# Designing a minibinder against an Mrr domain protein

An exposed β-strand poses a chemical problem: its backbone can offer hydrogen bonds, but a partner must also accommodate the side chains along it, whether oily or charged. The site here, on a type IV restriction endonuclease Mrr domain-containing protein from Acidobacteriota, included a strand with hydrophobic residues in the middle and charged ones near either end. Structures and binding outcomes were all computed predictions, and none was measured.

Target sequence: MKSTRVPNEMESRAAEALDALLHSVSSIKTRDIKFQPAHRKTDILADINVFGKNHKLVCSVADGQPDGVKKALDKLRTSADSKKGDATPVLITSHLSAQDRAMCEERRVGFLDLEGNARLVVDEIFIGKRSVGSAAPAHHRSATSLPA

Starting binder, 67 residues: SEEKKKIRKIFRELIKLVSNQDDPLDEETYEKLKKYKEEYKDYIIINFDELDREKGGYIVIIIPIEQ

In the starting model, the binder's second strand paired with the target's backbone at Phe126, Gly128 and Arg130. The binder's first helix laid Phe11, Ile15 and Val18 against target Phe126, and its Arg8 formed a salt bridge with target Glu124. All mutations were in the binder, and each candidate was made from, and compared with, the best design so far.

## Candidate 1

Following Ile15Asn, Val18Glu, Asp22Asn and Ile61Val, the target was predicted to be bound less well than by the starting design. No reliable pose emerged. Ile15 and Val18 had covered target Phe126, so making them polar plausibly removed hydrophobic contact. The changes at loop residue 22 and at Ile61, which had touched target Val25, could also have contributed.

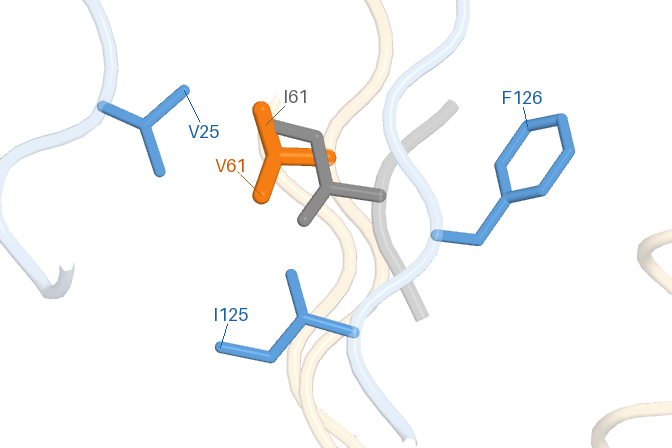
Ile61Val near target Val25, Ile125 and Phe126, with the old side chain gray, the new one orange and target residues blue. The close-ups each come from a single predicted structure, whose polar contacts are dashed; a bond that most other predictions lack is treated as absent in the text.

## Candidate 2

The predicted effect of Lys4Arg, Arg12Tyr, Lys55Arg and Ile59Glu was strongly favorable, and this became the best design so far. On the binder's strand, Glu59 lay against target Lys129 as Ile59 had, now offering a complementary charge. Helix positions 4 and 12 made no lasting contact, and residue 55 loosened its hold on target Val132.

Elsewhere, binder Asp22 gained a salt bridge to target Arg101 and Tyr58 settled against target Gly128, while Ser19 lost its hydrogen bond to target Arg119. Better charge matching may have helped, but no mutation was tested alone.

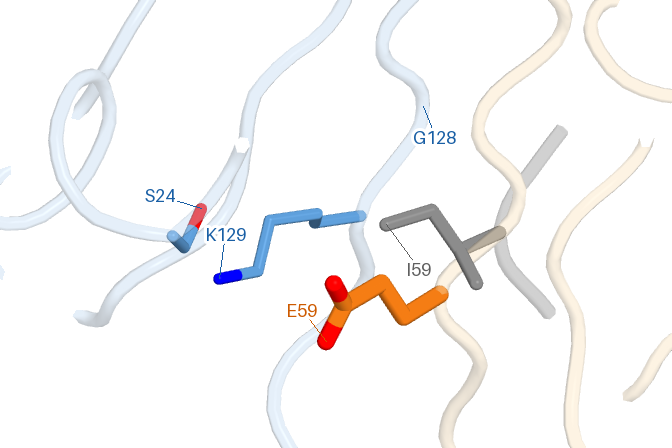
Ile59Glu with target Ser24, Gly128 and Lys129.

## Candidate 3

Together, Phe11Met, Val18Asn, Ser19Phe and Pro64Asn were highly detrimental to predicted binding. The binder could not be placed with confidence. Phe11 and Val18 had rested on target Phe126, and Pro64 on target Glu124. Thinning that cover while enlarging the lightly engaged Ser19 may have spoiled the fit.

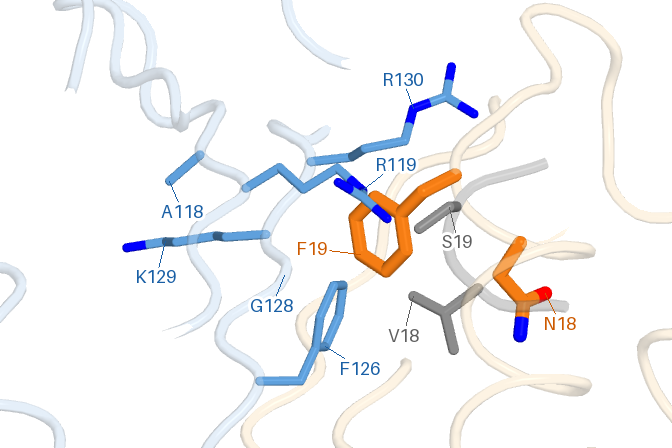
Ser19Phe and Val18Asn near target Arg119, Phe126 and Gly128 through Arg130.

## Candidate 4

In the Ile15Gly variant, modelled recognition of the target was poorer. Isoleucine had pressed against target Phe126, which glycine hardly reached, and a new contact between binder Pro64 and target Phe51 did not compensate. This suggested that the ring benefits from a hydrophobic neighbor here, although glycine can also destabilize a helix.

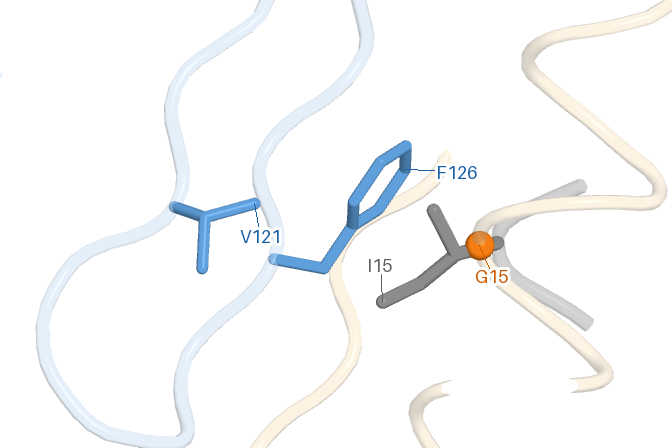
Ile15Gly beside target Val121 and Phe126.

## Candidate 5

Predicted binding with Gly56Phe worsened sharply. This loop glycine had no persistent target contact, and phenylalanine only grazed target Arg130 and Val132, so the contacts did not explain the loss. The loop may need a backbone shape that glycine adopts more easily than other residues.

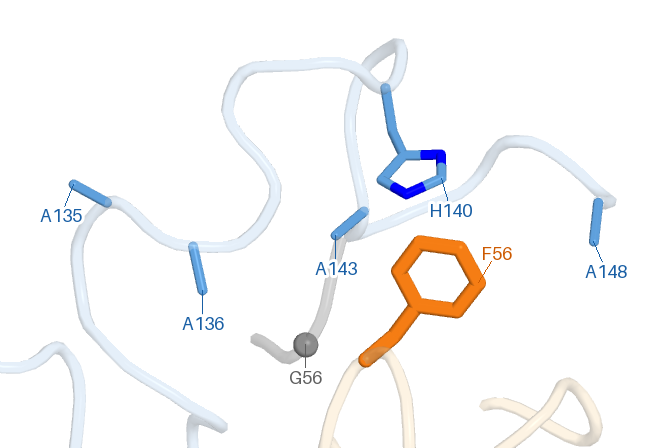
Gly56Phe with target Ala135, Ala136, His140, Ala143 and Ala148.

## Candidate 6

With Ile62Asp in place, the binder was predicted to fall far behind the best design so far. Ile62 had both paired with the backbone of target Phe126 and leaned on that residue, whereas the variant had no dependable pose. A carboxylate is probably costly to bury beside an aromatic ring, and aspartate is also a poor strand former.

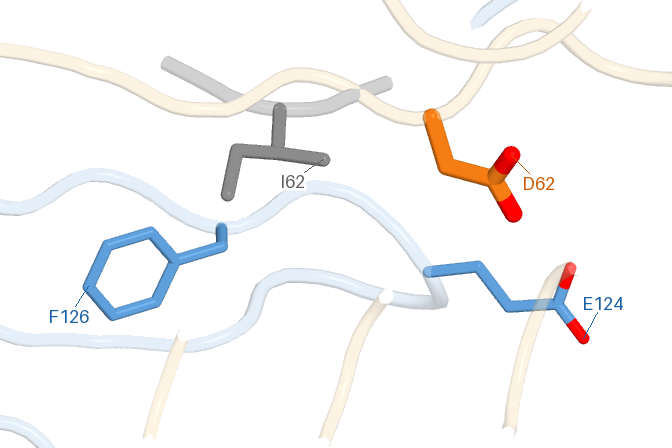
Ile62Asp near target Glu124 and Phe126, with the variant laid onto the earlier design's pose.

## Candidate 7

Following Ser19Thr and Ile62Ala, the target was expected to be bound about as well as before, and the pair was not adopted. Ala62 kept the backbone bond to target Phe126 but lost the side-chain packing, and in a shifted pose binder Val18 also left that ring. Thr19 engaged more fully than serine had, hydrogen bonding to target Arg101 and Arg119 and touching Gly128. Gains and losses may have cancelled.

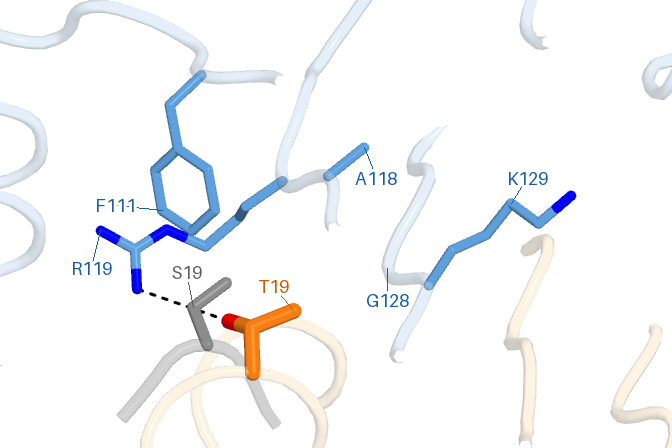
Ser19Thr near target Ala118, Arg119 and Gly128, with the old binder laid onto the new pose.

## Candidate 8

The computed effect of Val18Arg with Gly56Ser was strongly unfavorable. No trustworthy pose was found. Arginine put a long, charged side chain where valine had met target Phe126, near the target's basic Lys129 and Arg130. Serine also replaced the loop glycine, so either mutation could have been responsible.

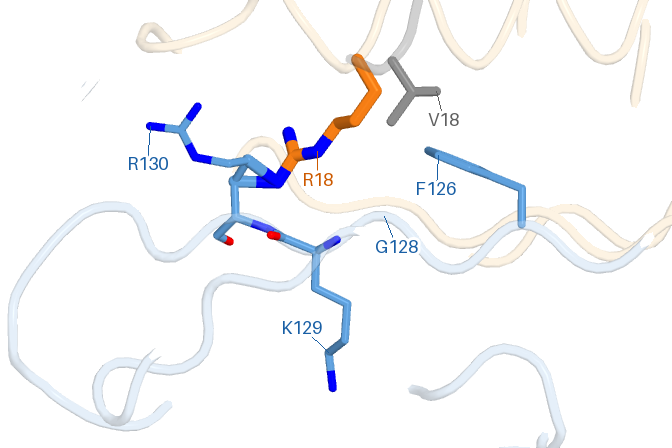
Val18Arg with target Phe126, Gly128, Lys129 and Arg130.

## Candidate 9

For predicted binding, Glu66Gln was beneficial, and it was carried forward. Near the binder's C-terminus, Glu66 had sat close to the like-charged target Asp123. Glutamine, similar in size but neutral, rested against target Phe51 instead. Relief of charge repulsion was a likely reason for the gain.

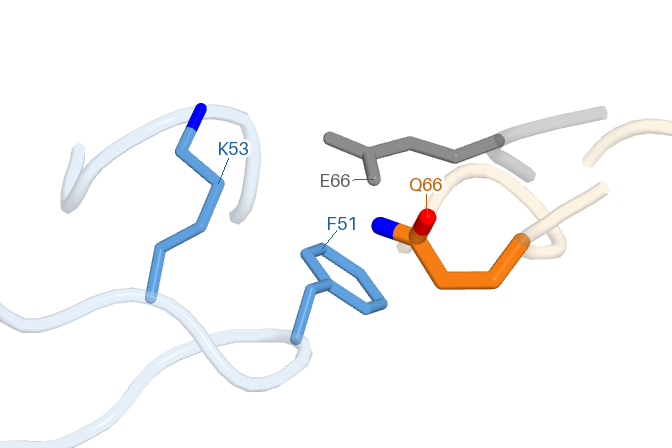
Glu66Gln beside target Phe51 and Lys53.

## Candidate 10

In the variant with Val60Tyr and Ile62Val, predicted recognition was far poorer. Both positions had paired with the target's backbone, at Gly128 and Phe126 respectively, and the model no longer settled on a convincing pose. Since even alanine at 62 had been tolerated alongside Thr19, crowding by Tyr60 was the likelier cause, though it was not isolated.

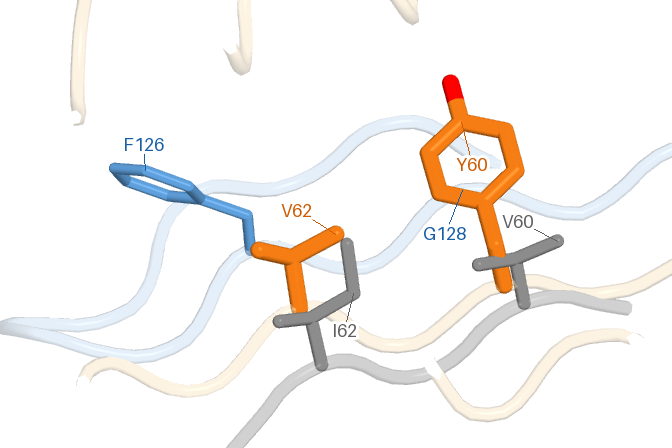
Val60Tyr and Ile62Val opposite target Phe126 and Gly128.

## Candidate 11

Modelled binding with Gln21Arg and Gln66Phe worsened greatly. In the binder's loop, Gln21 had made a backbone hydrogen bond with target Arg119; arginine made no lasting contact, perhaps repelled by the like charge. Residue 66 moved from target Phe51 to Glu124, an acidic partner poorly suited to an oily ring.

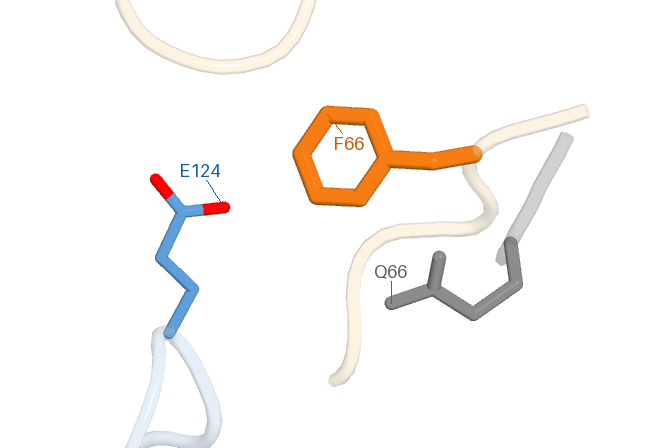
Gln66Phe beside target Glu124, with the old binder laid onto the new pose.

## Candidate 12

With Ser19Tyr and Tyr58Asn, the binder was expected to underperform the best design so far by a wide margin. Tyr19 made hydrogen bonds and packing contacts with target Glu105 and Arg119. Asn58 kept the backbone bond to target Arg130, but lost tyrosine's hydrogen bond to Arg119 and its packing along Gly128, Lys129 and Arg130. Losing that broad ring contact may have outweighed the additions.

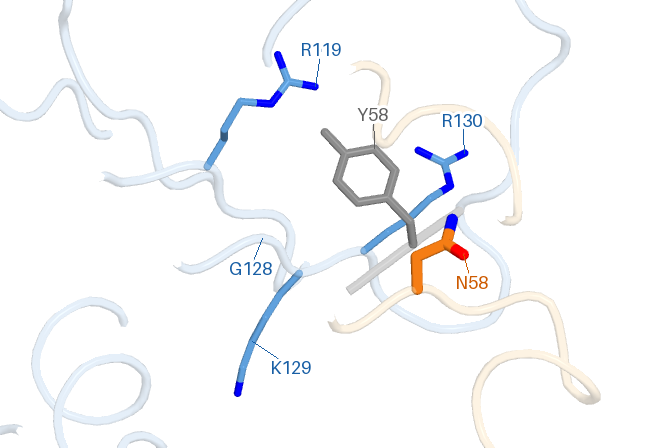
Tyr58Asn with target Arg119, Gly128, Lys129 and Arg130.

## Candidate 13

Following Asp23Leu, Gly56Trp, Gly57Asn and Ile62Met, the target was predicted to be bound much less well. Leu23 touched target Arg130 through Val132 but gave up aspartate's salt bridge to Arg130, and Asn57 lay against target Lys129.

The pose shifted and the strand pairing slipped. Trp56 took over the backbone bond to target Arg130, Tyr58 paired with target Gly128, and Met62 with target Glu124 instead of Phe126. This alternative register seemingly fitted less well.

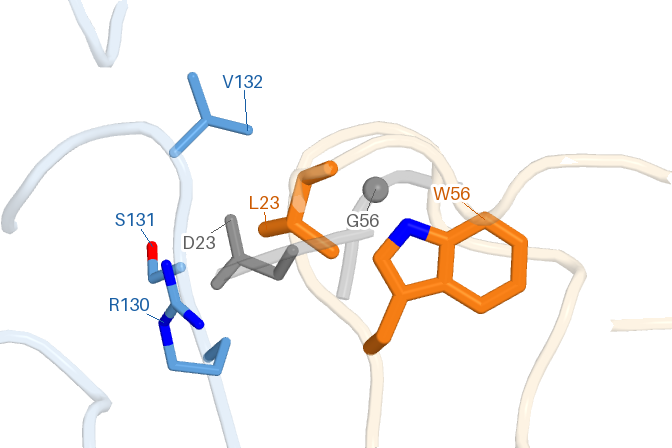
Asp23Leu and Gly56Trp near target Arg130, Ser131 and Val132, with the old binder laid onto the new pose.

## Candidate 14

The predicted effect of Tyr58Phe with Pro64Ile was favorable, and this became the best design so far. Phe58 lost the hydrogen bond to target Arg119 but kept the ring packing and backbone pairing. Ile64 still touched target Glu124 and added a backbone hydrogen bond to it, plausibly because isoleucine has the amide hydrogen that proline lacks.

Binder Ile15 also reached target Val121, while Ser19 and Gln66 formed hydrogen bonds to target Arg119 and Glu124, respectively. Extended strand pairing was an attractive explanation, but the two mutations were not separated.

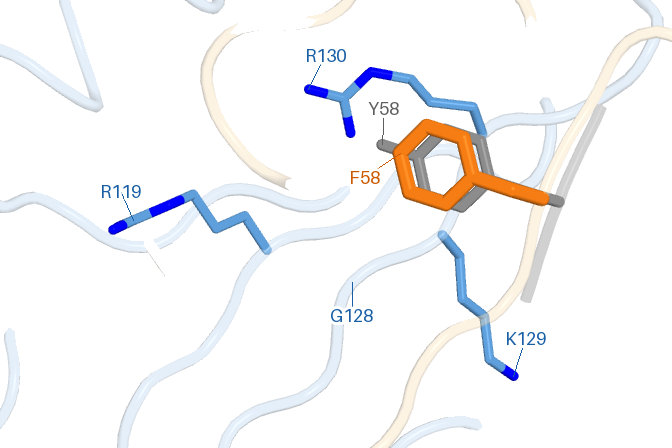
Tyr58Phe with target Arg119, Gly128, Lys129 and Arg130.

## Candidate 15

The combination of Phe11Ala, Ile15Thr, Ile64Met and Gln66Glu was detrimental to computed binding. In a shifted pose, the smaller helix residues still touched target Phe126, but Ala11 lost target Glu124 and Ile125, and Thr15 traded Val121 for Ile127. Met64 preserved the backbone bond. Glu66 replaced a hydrogen bond to target Glu124 with a like-charge encounter, echoing the drawback of the original glutamate.

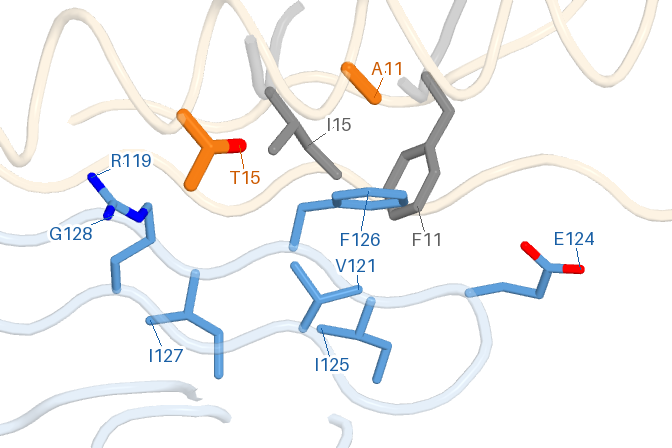
Ile15Thr and Phe11Ala near target Val121 and Glu124 through Ile127.

## Candidate 16

In the Ile62Tyr variant, modelled recognition was much poorer. Tyrosine gave up the backbone bond and packing at target Phe126, instead touching target Val25 and Ile127 and hydrogen bonding to target Ser26. The pose moved, and binder Phe11 and Ile15 lost contacts. The ring was probably too large for the space isoleucine had filled.

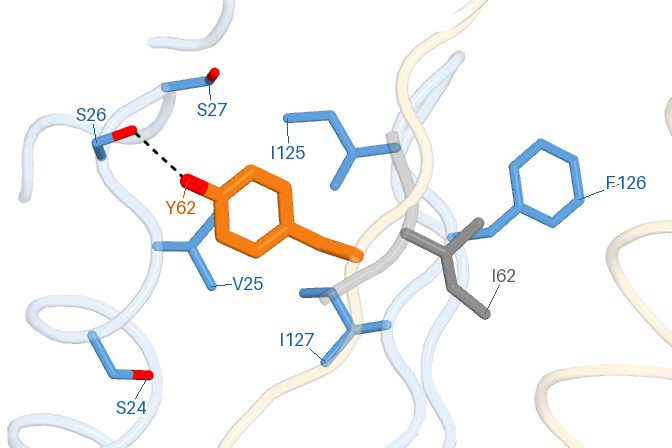
Ile62Tyr near target Val25, Ser26, Phe126 and Ile127, with the old binder laid onto the new pose.

## Candidate 17

Predicted binding with Glu54Gln, Ile61Phe, Ile63Tyr and Gln66Val worsened substantially. Helix residue 54 remained out of steady contact. On the strand, Phe61 leaned more firmly on target Val25 and Ile127, and Tyr63 added target Val25 to its contacts with Phe51 and Ile125. However, Val66 could not hydrogen bond to target Glu124, and binder Asp22 lost its salt bridge to target Arg101. The extra packing apparently did not repay these losses.

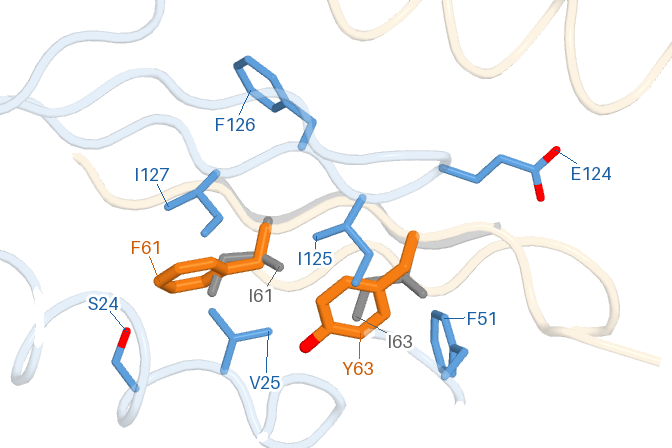
Ile63Tyr and Ile61Phe near target Val25, Phe51, Ile125 and Ile127.

## Candidate 18

With Ile64His in place, the binder was predicted to trail the best design so far badly. Histidine kept the packing and backbone bond at target Glu124 and even added a hydrogen bond, so local contacts did not explain the result. The pose shifted, however, and salt bridges from binder Arg4 to target Glu124 and from binder Asp22 to target Arg101 disappeared, which may have mattered more.

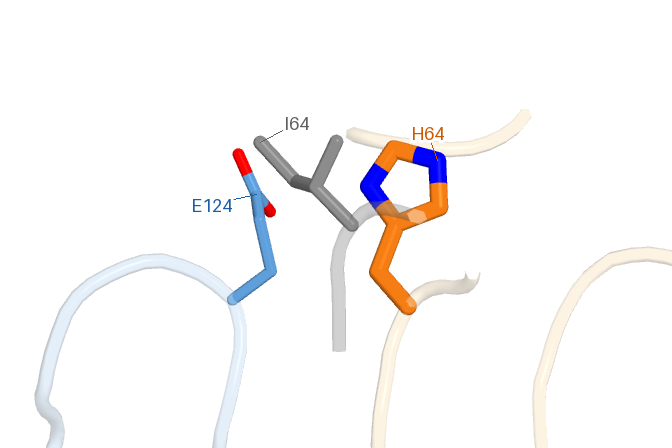
Ile64His beside target Glu124.

## Candidate 19

Following Phe11Leu and Gln66Ala, the target was expected to be bound far less well. Phe11 had spanned target Glu124, Ile125 and Phe126, whereas leucine only brushed Phe126. Ala66 lost glutamine's contacts with target Phe51 and Glu124, and binder Phe58 left target Lys129 as the pose moved. Both smaller side chains probably left the interface underfilled.

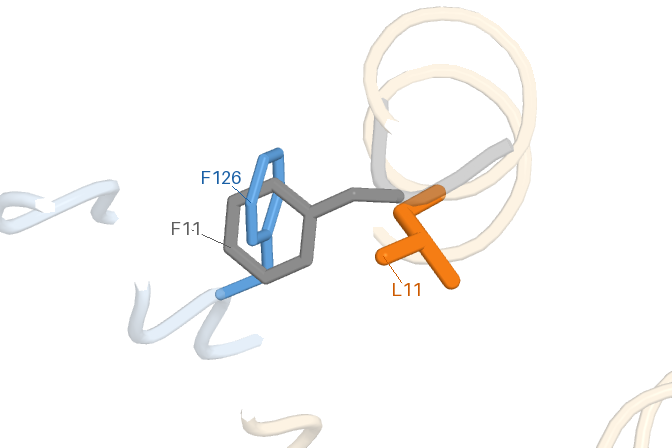
Phe11Leu beside target Phe126, with the old binder laid onto the new pose.

## The resulting design

Candidate 14 was the best overall, with a confidently modelled interface and predicted binding far better than at the start. It carried Lys4Arg, Arg12Tyr, Lys55Arg, Tyr58Phe, Ile59Glu, Pro64Ile and Glu66Gln.

Final sequence: SEERKKIRKIFYELIKLVSNQDDPLDEETYEKLKKYKEEYKDYIIINFDELDRERGGFEVIIIIIQQ

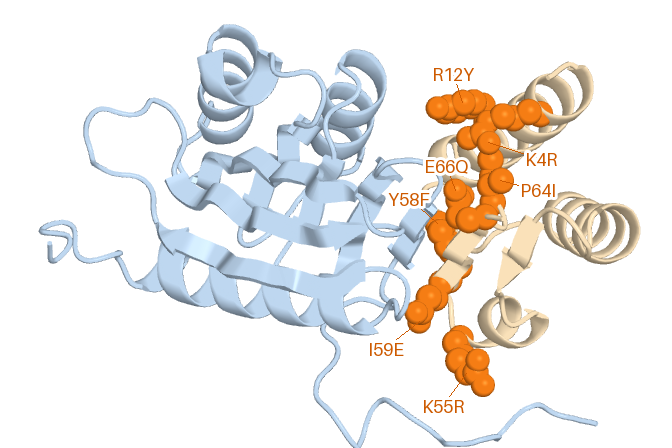
The whole final complex, with the target pale blue, the binder pale orange and side chains that differ from the start as orange spheres.

## What this target wants from a binder

The predictions favored a strand held in register, with binder positions 58, 60, 62 and 64 paired to target Arg130, Gly128, Phe126 and Glu124. The best side chains tried were an aromatic ring at 58, valine at 60 and isoleucine at 62 and 64, with Ile63 against target Phe51 and Ile125. They also favored hydrophobic cover for target Phe126 from the binder's Phe11, Ile15 and Val18.

Around this core, the favored design matched the target's charges: binder Arg4 and Arg8 met Glu124, Asp22 met Arg101, and Glu59 lay by Lys129. A small hydroxyl side chain at 19 reached target Arg119, and neutral, polar Gln66 suited the acidic end of the site.

The predictions argued against glutamate at 66, aspartate or tyrosine at 62, histidine at 64, replacing Gly56 and stripping the helix's hydrophobic face. Many of the other preferences rested on grouped mutations and were less certain. Throughout, new contacts were a poor bargain when they came at the expense of existing strand pairing or salt bridges.